# Reading a Nanobody Interface, One Change at a Time

Our target is a Paenibacillus transposase of the IS116/IS110/IS902 family, possibly one domain of it. The binder is a nanobody. Every structure and every outcome here is computed; nothing has been measured at the bench.

Target: MANRETVTKRLNSAVNQIHRWVDIVFPELRQVFKILTCTSSIATLRLFPLPSDISQLNTEQVLAGWKQYVKRHAGVKRAELLITLAKSSVGTTQALHAYKLHLGQLLEEYDLASVSLNRLSMS

Starting binder: QVQLVESGGGLVQPRGSLRLSCAASGFTSDIFLMSWYRQAPGKEREMVSTIVMSNGNTNYSDSVKGRFTISRDNAKNTVYLHMNSLKPEDTAVYYCNAPLDYRNPWGQGTQVTVSS

Computed backbone of the complex, before any changes:
């Protein structure tokens, strides 16, 4: 089991890479969520991270996705903003399969580091 | 292995109707969203319709609203596309997909041809 310092470094690395991913693929997500690691933002990244994923959804479908992961999720206005910004996103449209796969890996690293840090806090 | 199999395509006259099916297999967890796409010769693949599998909420492209209906049967892990009032512009290969699955699987598709 890694100590707290090592786990914190892993978490920070995952978070930094998620920020970079967002800036390349869907920079407008920062206009929807000020804190990219808030629960609704993470749910967005798990379910429909690409602007092209979101563009095919309506408001009710976005809310249904958030409800799957978050009890106190973002509301209708936030979902409408997300869809609007996705449709006009300036994020890259190249290599999206590879970016989506990489984000999945980053979210796994994020989850593992978060669980490890929480476990160390509860000892 | 994850697999999507489309069926029900064919040749149909204008204003005719057709029903497409998509059977999903090999998914180990619940599918959140199923979608129909189409690709006409020389054009990019475009979204036609989507459905949230758990609650049946749907979305449609503007070009098919009012003419096409997506539905699902969760017991069979199957989605359908009921196409009415078909036009020559609807001629394409139709694909279903689970677009939010990171594996992003595609089948062979099913050809729909609307004669002029």
């Amino acid at each position: 089991m890694a100590n707290r310092e090592t786990v914190t470094k892993r978490l920070n690395s995952a978070v930094n890479q998620i920020h970079r991913w967002v800036d390349i693929v869907f920079p407008e997500l920062r206009q929807v969520f000020k804190i990219l690691t808030c629960t609704s933002s993470i749910a967005t990244l798990r379910l429909f991270p690409l602007p092209s994923d979101i563009s095919q959804l309506n408001t009710e479908q976005v809310l249904a996705g958030w409800k799957q992961y978050v009890k106190r999720h973002a509301g209708v206005k936030r979902a409408e903003l997300l869809i609007t910004l996705a449709k006009s996103s300036v994020g890259t449209t190249q290599a999206l399969h590879a970016y989506k796969l990489h984000l999945g890996q980053l979210l796994e690293e994020y989850d593992l580091a978060s669980v490890s840090l929480n476990r160390l806090s509860m000892s | 292995q994850v697999q999507l199999v489309e069926s029900g395509g064919g040749l149909v006259q204008p204003r005719g109707s057709l029903r497409l099916s998509c059977a999903a297999s090999g998914f180990t967890s619940d599918i959140f969203l199923m979608s129909w796409y189409r690709q006409a010769p020389g054009k990019e693949r475009e979204m036609v319709s989507t459905i949230v599998m758990s609650n049946g909420n749907t979305n449609y492209s503007d070009s098919v609203k009012g003419r096409f209906t997506i539905s699902r049967d969760n017991a069979k892990n199957t989605v359908y596309l009921h196409m009415n009032s078909l036009k020559p512009e609807d001629t394409a290969v139709y694909y279903c997909n689970a677009p939010l699955d990171y594996r992003n699987p595609w089948g062979q598709g099913t050809q729909v041809t609307v004669s002029s």

Both chains are numbered sequentially. The target's site is mostly helical, with loop residues such as F48, Q56, L57 and N58 between the helices. In the starting model, the binder's F32 sits on the target's A64 and G65, and L33 covers L57. From the second binding loop, T50 and V52 meet Q61, while N57 and N59 hydrogen-bond around N58 and Q56. In the third loop, L100 rests against L47, F48 and D53. Each round tries changes on the current lead, which at first is this starting design.

## Round 1: L to Y at position 100

We change L to Y at position 100, in the third loop. The leucine packs against the target's L47, F48 and D53.

With Y100 installed, the binder is predicted to prove roughly equivalent. The lead stays as it is. The tyrosine keeps no lasting contact, but the binder's N104 now packs on the target's K100. Perhaps that new contact offsets the lost one.

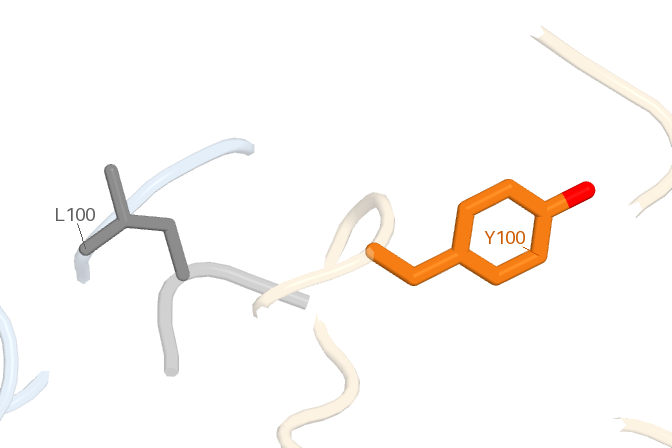
L to Y at position 100, old side chain gray and new one orange, with the old binder laid onto the new pose; no target residue, which would be blue, is close enough to be drawn. Here and below, any dashes link polar atoms that lie close in one sampled model; only those that persist from model to model count as bonds in the text.

## Round 2: F to L at position 32, N to T at position 55

F32, in the first loop, packs on the target's A64 and G65. N55, in the second, only grazes A64. They become leucine and threonine.

The binder is changed at both positions, and what follows for binding is, by prediction, severe impairment. The lead stands. The model finds no dependable placement for either new residue. Leucine lacks phenylalanine's flat ring, a possible cause, but the pair alone can't tell us which change matters.

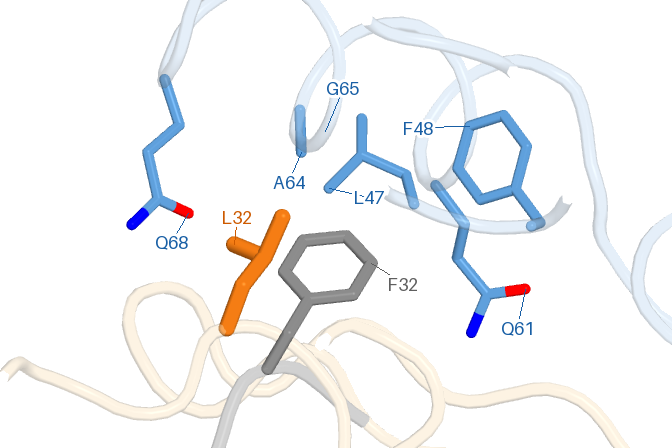
F to L at position 32, near the target's L47, F48, Q61, A64, G65 and Q68.

## Round 3: V to Y at position 52, T to Y at position 58

Now two tyrosines enter the second loop. V52 packs on the target's Q61, and T58 hydrogen-bonds to N58 through its backbone.

The pair yields a binder that, compared to the current lead, is predicted to grip the target far less firmly. We don't keep it. No trustworthy pose emerges. Both tyrosines are much bulkier than what they replace, so crowding is a reasonable guess, with the blame unassigned.

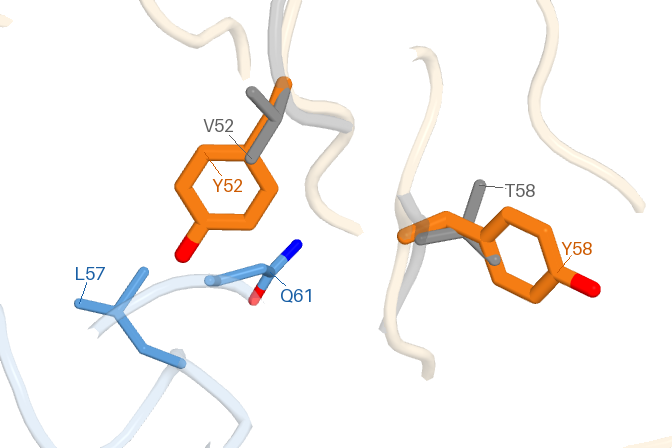
V to Y at position 52 and T to Y at position 58, laid onto the earlier design's pose, with the target's L57 and Q61.

## Round 4: N to D at position 57, L to F at position 100

N57 is busy: it hydrogen-bonds to the target's N58, bonds to Q61 through its backbone, and packs on Q61. L100 packs on L47, F48 and D53. They become aspartate and phenylalanine.

With both installed, the binder is predicted to prove far inferior, so the lead is unchanged. Neither residue is placed with confidence. Aspartate brings a negative charge where a neutral amide was at work, which may hurt, though phenylalanine's share is unknown.

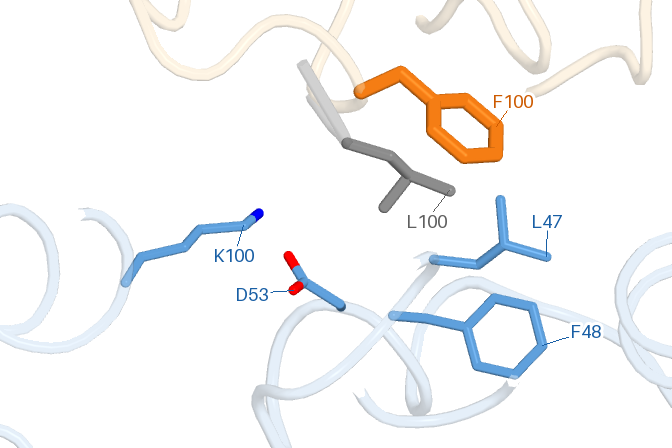
L to F at position 100, laid onto the earlier design's pose, with the target's L47, F48, D53 and K100.

## Round 5: F to D at position 32, V to H at position 52

Here F32, on A64 and G65, becomes aspartate, and V52, on Q61, becomes histidine.

The binder is changed at two packing positions; what follows is a large predicted impairment. The lead holds. The interface can't be modelled reliably. Both changes swap a greasy side chain for a polar one, a likely handicap where the old residues relied on packing.

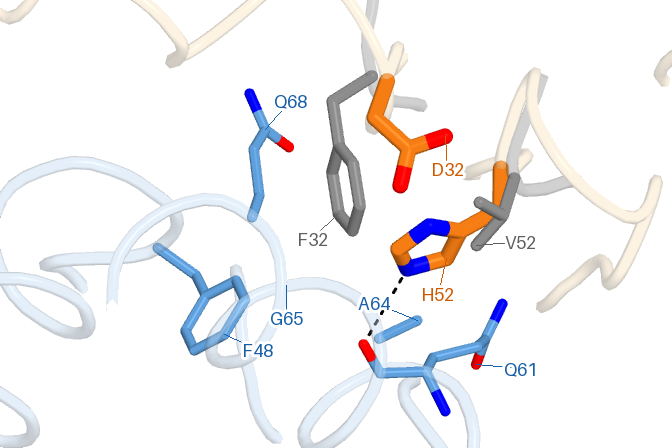
F to D at position 32 and V to H at position 52, near the target's F48, Q61, A64, G65 and Q68.

## Round 6: L to F at position 33, I to L at position 51

L33 packs on the target's L57, and I51 makes only slight contact with Q61. They become phenylalanine and leucine.

Together they yield a binder predicted to grip the target far less firmly than the lead, which remains in place. The new contacts can't be read with confidence. Phenylalanine is larger than leucine and may not fit beside L57, but the two changes aren't separated.

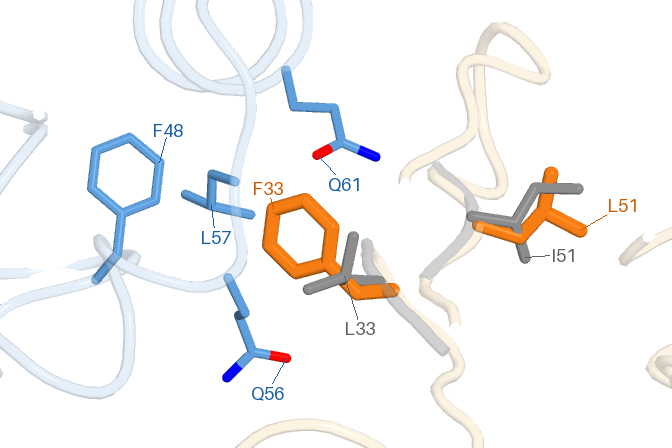
L to F at position 33 and I to L at position 51, laid onto the earlier design's pose, with the target's F48, Q56, L57 and Q61.

## Round 7: F to L at position 32

This time F to L at position 32 comes alone. The phenylalanine still packs on A64 and G65.

With L32 installed, the binder is predicted to prove far inferior. The lead stays. Again there is no reliable pose, and this change is now shown to be enough for a large predicted loss without N55T. Losing the aromatic ring is the plain suspect.

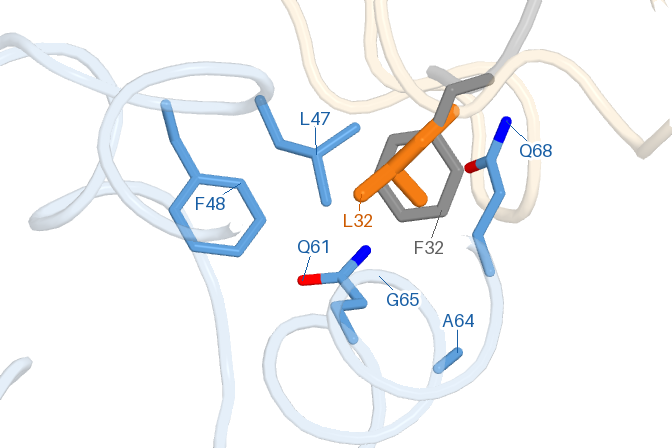
F to L at position 32 on its own, near the target's L47, F48, Q61, A64, G65 and Q68.

## Round 8: D to P at position 101

We move to the third loop, where D101 has no lasting contact with the target. It becomes proline.

The binder is changed by this one substitution, and what follows is predicted enhancement. P101 is carried forward in a new lead. It touches the target's R46, K100 and G104 only lightly, which hardly explains the gain. Proline is stiffer than aspartate, so a steadier loop is one possibility.

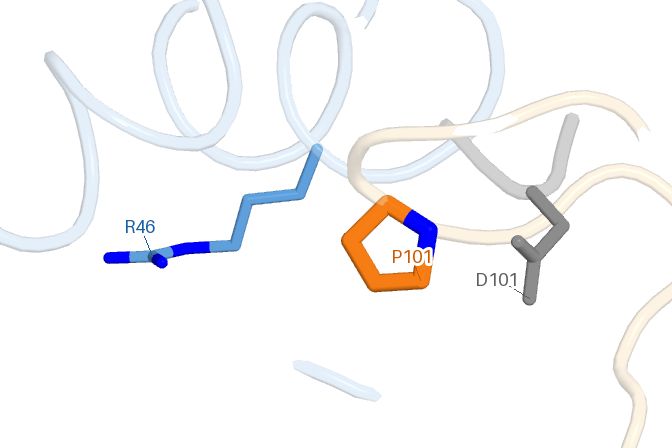
D to P at position 101, with the old binder laid onto the new pose, near the target's R46.

## Round 9: F to I at position 32

In the new lead, F32 packs on the target's L47 and F48 as well as A64 and G65. We try isoleucine.

I32 yields a binder that, compared to the current lead, is predicted to grip the target far less firmly. We leave it behind. No settled placement appears. Isoleucine is greasy too, so greasiness alone seems insufficient in this pose; the missing ring may matter.

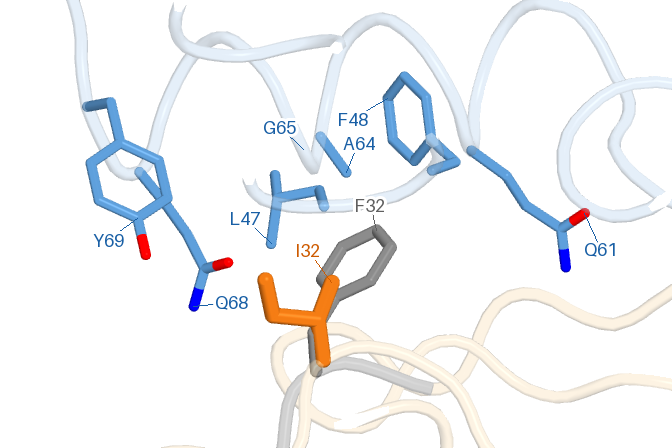
F to I at position 32, laid onto the earlier design's pose, with the target's L47, F48, Q61, A64, G65, Q68 and Y69.

## Round 10: F to Y at position 32

Next comes tyrosine at the same spot, replacing a phenylalanine that touches L47, F48, A64 and G65.

With Y32 installed, the binder is predicted to prove far inferior, and the lead is kept. The pose is again uncertain. Tyrosine retains the ring but adds a polar hydroxyl, which may sit badly among mostly nonpolar neighbors.

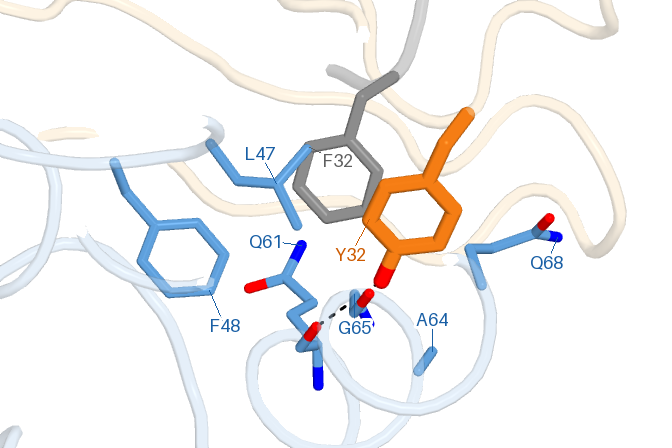
F to Y at position 32, near the target's L47, F48, Q61, A64, G65 and Q68.

## Round 11: F to R at position 32, N to H at position 57

F32 keeps the same four neighbors, and N57 still bonds to N58 and to Q61. They become arginine and histidine.

The binder is changed at both sites, and what follows is strong predicted impairment. The lead doesn't move. Neither newcomer has a dependable position. A charged arginine is a poor match for a greasy patch, though histidine may contribute.

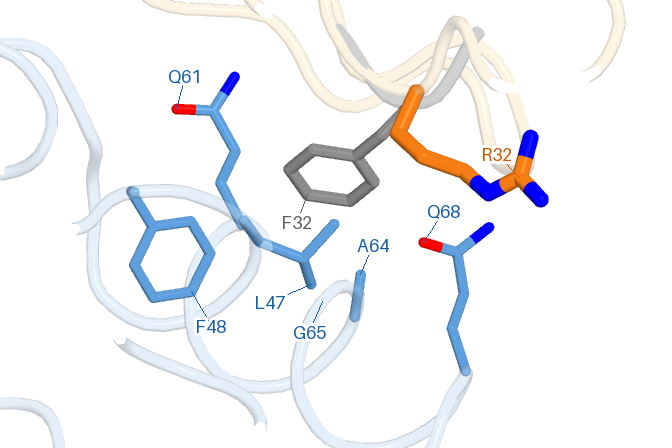
F to R at position 32, laid onto the earlier design's pose, with the target's L47, F48, Q61, A64, G65 and Q68.

## Round 12: V to L at position 52, P to Q at position 101

V52 packs on the target's Q61. P101, the proline we are carrying, lightly touches R46, K100 and G104. They become leucine and glutamine.

The pair yields a binder predicted to grip the target far less firmly than the lead, so P101 and V52 both stay. The model can't place the replacements securely. Glutamine gives up proline's stiffness, which may cost something; leucine's part is unresolved.

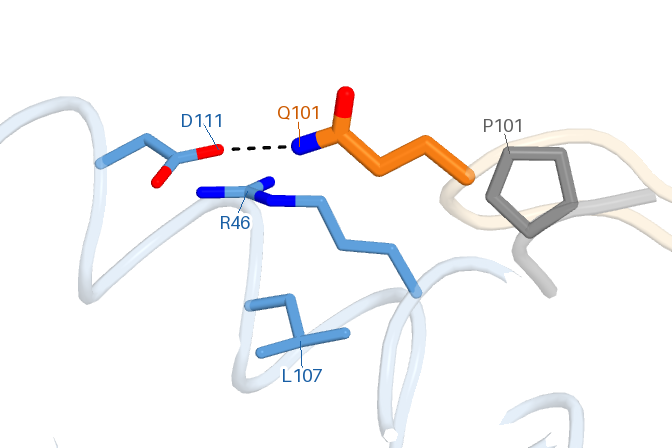
P to Q at position 101, near the target's R46, L107 and D111.

## Round 13: D to S at position 30, M to R at position 53

D30 in the first loop and M53 in the second have no lasting target contacts. They become serine and arginine.

With both installed, the binder is predicted to prove superior. S30 and R53 join P101 in the new lead. Neither touches the target steadily. Instead, the binder's L33 gains packing on Q56, N59 packs on N58, and N104 hydrogen-bonds to D53. The benefit looks indirect, and these contacts don't show which change brings it.

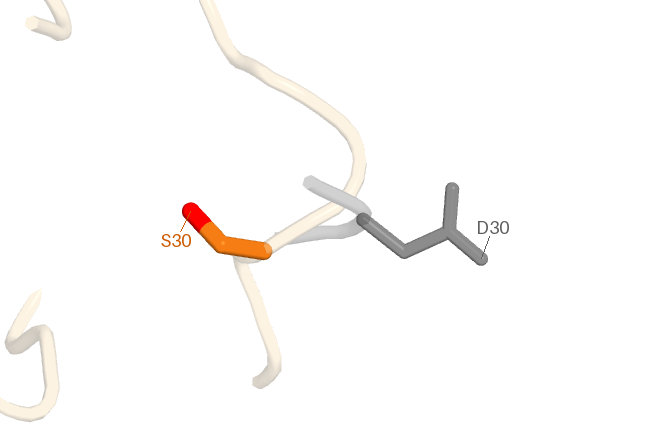
D to S at position 30, with the old binder laid onto the new pose; no target residue is close enough to be drawn.

## Round 14: F to V at position 32, Y to D at position 102

F32 now reaches Q68 too, besides L47, F48, A64 and G65. Y102, in the third loop, packs on the target's L101 and G104, hydrogen-bonds to E108, and pairs backbone to backbone with L101. They become valine and aspartate.

The binder is changed at both, and what follows is a large predicted impairment. The lead remains. No firm pose results. Aspartate near the target's E108 would put like charges close together, a plausible problem, but valine is not cleared or convicted.

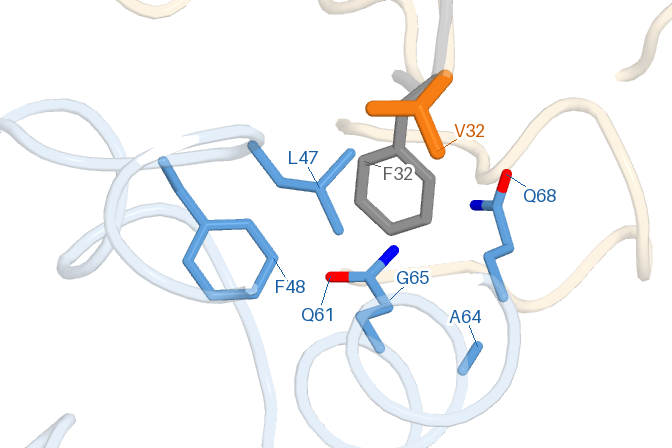
F to V at position 32, laid onto the earlier design's pose, with the target's L47, F48, Q61, A64, G65 and Q68.

## Round 15: F to L at position 32, Y to W at position 102

The same two positions change again, now to leucine and tryptophan. The old contacts are those of the previous round.

Together they yield a binder predicted to grip the target far less firmly than the current lead, which survives. The contacts can't be trusted. Leucine at 32 already fared badly alone in the starting design, so it may suffice here; tryptophan's effect stays open.

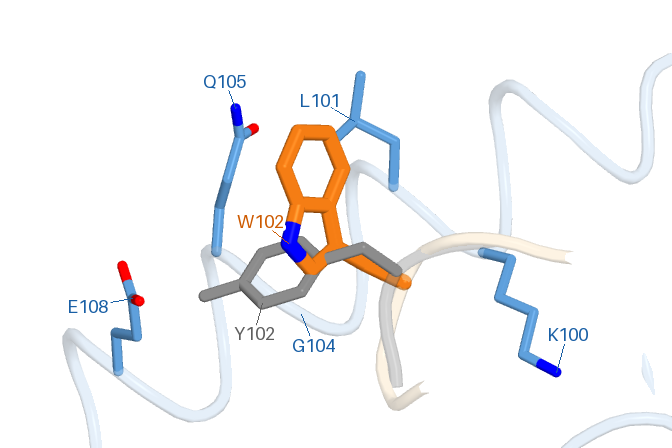
Y to W at position 102, laid onto the earlier design's pose, with the target's K100, L101, G104, Q105 and E108.

## Round 16: N to D at position 59, P to Y at position 101

N59's side chain hydrogen-bonds to the backbone of the target's Q56, and the residue packs on N58. P101 has its light contacts with R46, K100 and G104. They become aspartate and tyrosine.

With both installed, the binder is predicted to prove far inferior, and neither is kept. The model offers no convincing arrangement. Aspartate loses the amide's NH group and adds charge, which may weaken the old bonding, but tyrosine could equally be at fault.

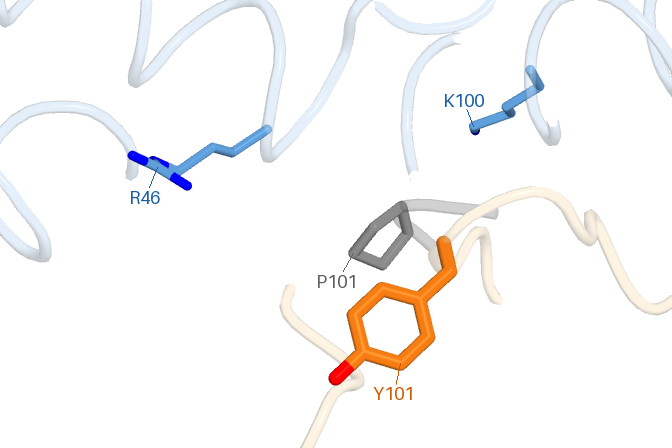
P to Y at position 101, laid onto the earlier design's pose, with the target's R46 and K100.

## Round 17: F to V at position 32, P to R at position 99

F32 packs on L47, F48, A64, G65 and Q68. P99, in the third loop, barely meets D53, Q56 and K100. They become valine and arginine.

The binder is changed at both positions, and what follows is predicted enhancement. V32 and R99 are carried forward. The pose shifts: V32 packs on L47, G65 and Y69, while R99 forms a salt bridge with D53, hydrogen-bonds to the backbone of L47, and packs on L47, F48 and D53. The backbones of S29 and S30 gain hydrogen bonds to the helix at Q68 and Y69. In exchange, L33, S35 and T50 lose contacts with Q56. The opposite charges of R99 and D53 probably help, despite K100's like charge nearby, but the pair isn't separated.

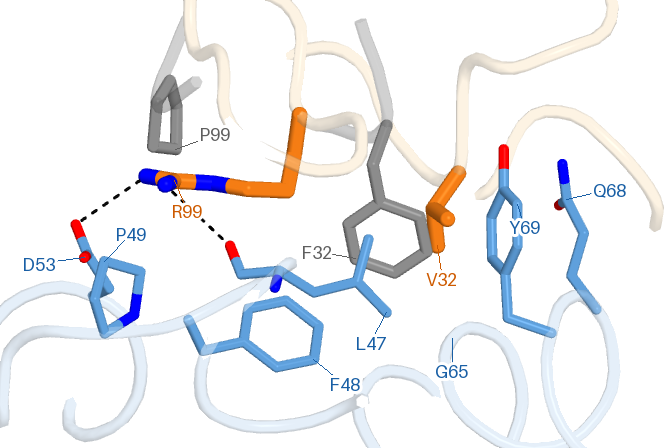
F to V at position 32 and P to R at position 99, near the target's L47, F48, P49, D53, G65, Q68 and Y69.

## The Design in Hand

The last lead is the overall best, predicted to be far better than the start. It carries S30, V32, R53, R99 and P101.

Final binder: QVQLVESGGGLVQPRGSLRLSCAASGFTSSIVLMSWYRQAPGKEREMVSTIVRSNGNTNYSDSVKGRFTISRDNAKNTVYLHMNSLKPEDTAVYYCNARLPYRNPWGQGTQVTVSS

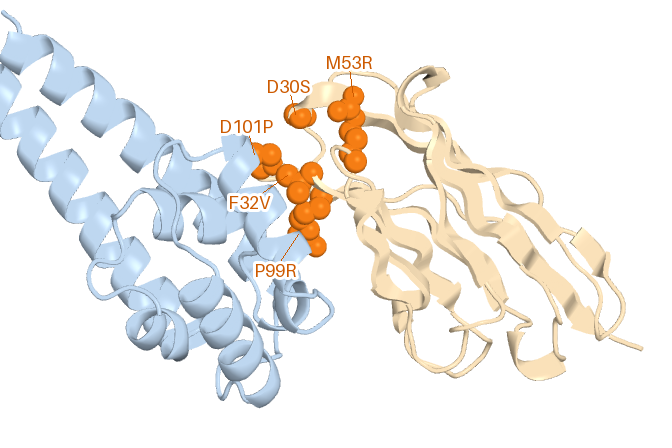
The whole final complex, target pale blue and binder pale orange, with the side chains that differ from the start as orange spheres.

## What This Target Wants from a Binder

The predictions favor a compact, greasy residue at position 32, facing L47 and G65, but the choice depends on the pose. In the earlier pose phenylalanine is preferred, and leucine, isoleucine and tyrosine each fail alone. Valine succeeds only alongside R99, in the shifted pose; beside Y102D it fails. Aspartate and arginine also fail there, always with partners.

At position 99, the predictions favor a positive charge that can meet the target's D53, with the credit shared with V32. At 101 they favor proline, which helps by itself; glutamine and tyrosine lose, though in company. In the final model P101 packs on R46, L47 and Y69, and Y102 beside it bonds to R46 and D111, a reason to keep that tyrosine.

In the second loop, it looks safest to keep V52 against Q61 and A64, and the asparagines at 57 and 59 for hydrogen bonds around N58 and Q56. Every replacement tried at these three loses, but never alone, so that advice is cautious. The same goes for L33 against L57. Position 100 seems more forgiving, since tyrosine there is predicted to be neutral.

S30 and R53 are a reminder that useful changes may lie outside direct side-chain contact. What to avoid, on these predictions, is extra bulk or charge in the packed middle, and judging any residue apart from the pose that holds it.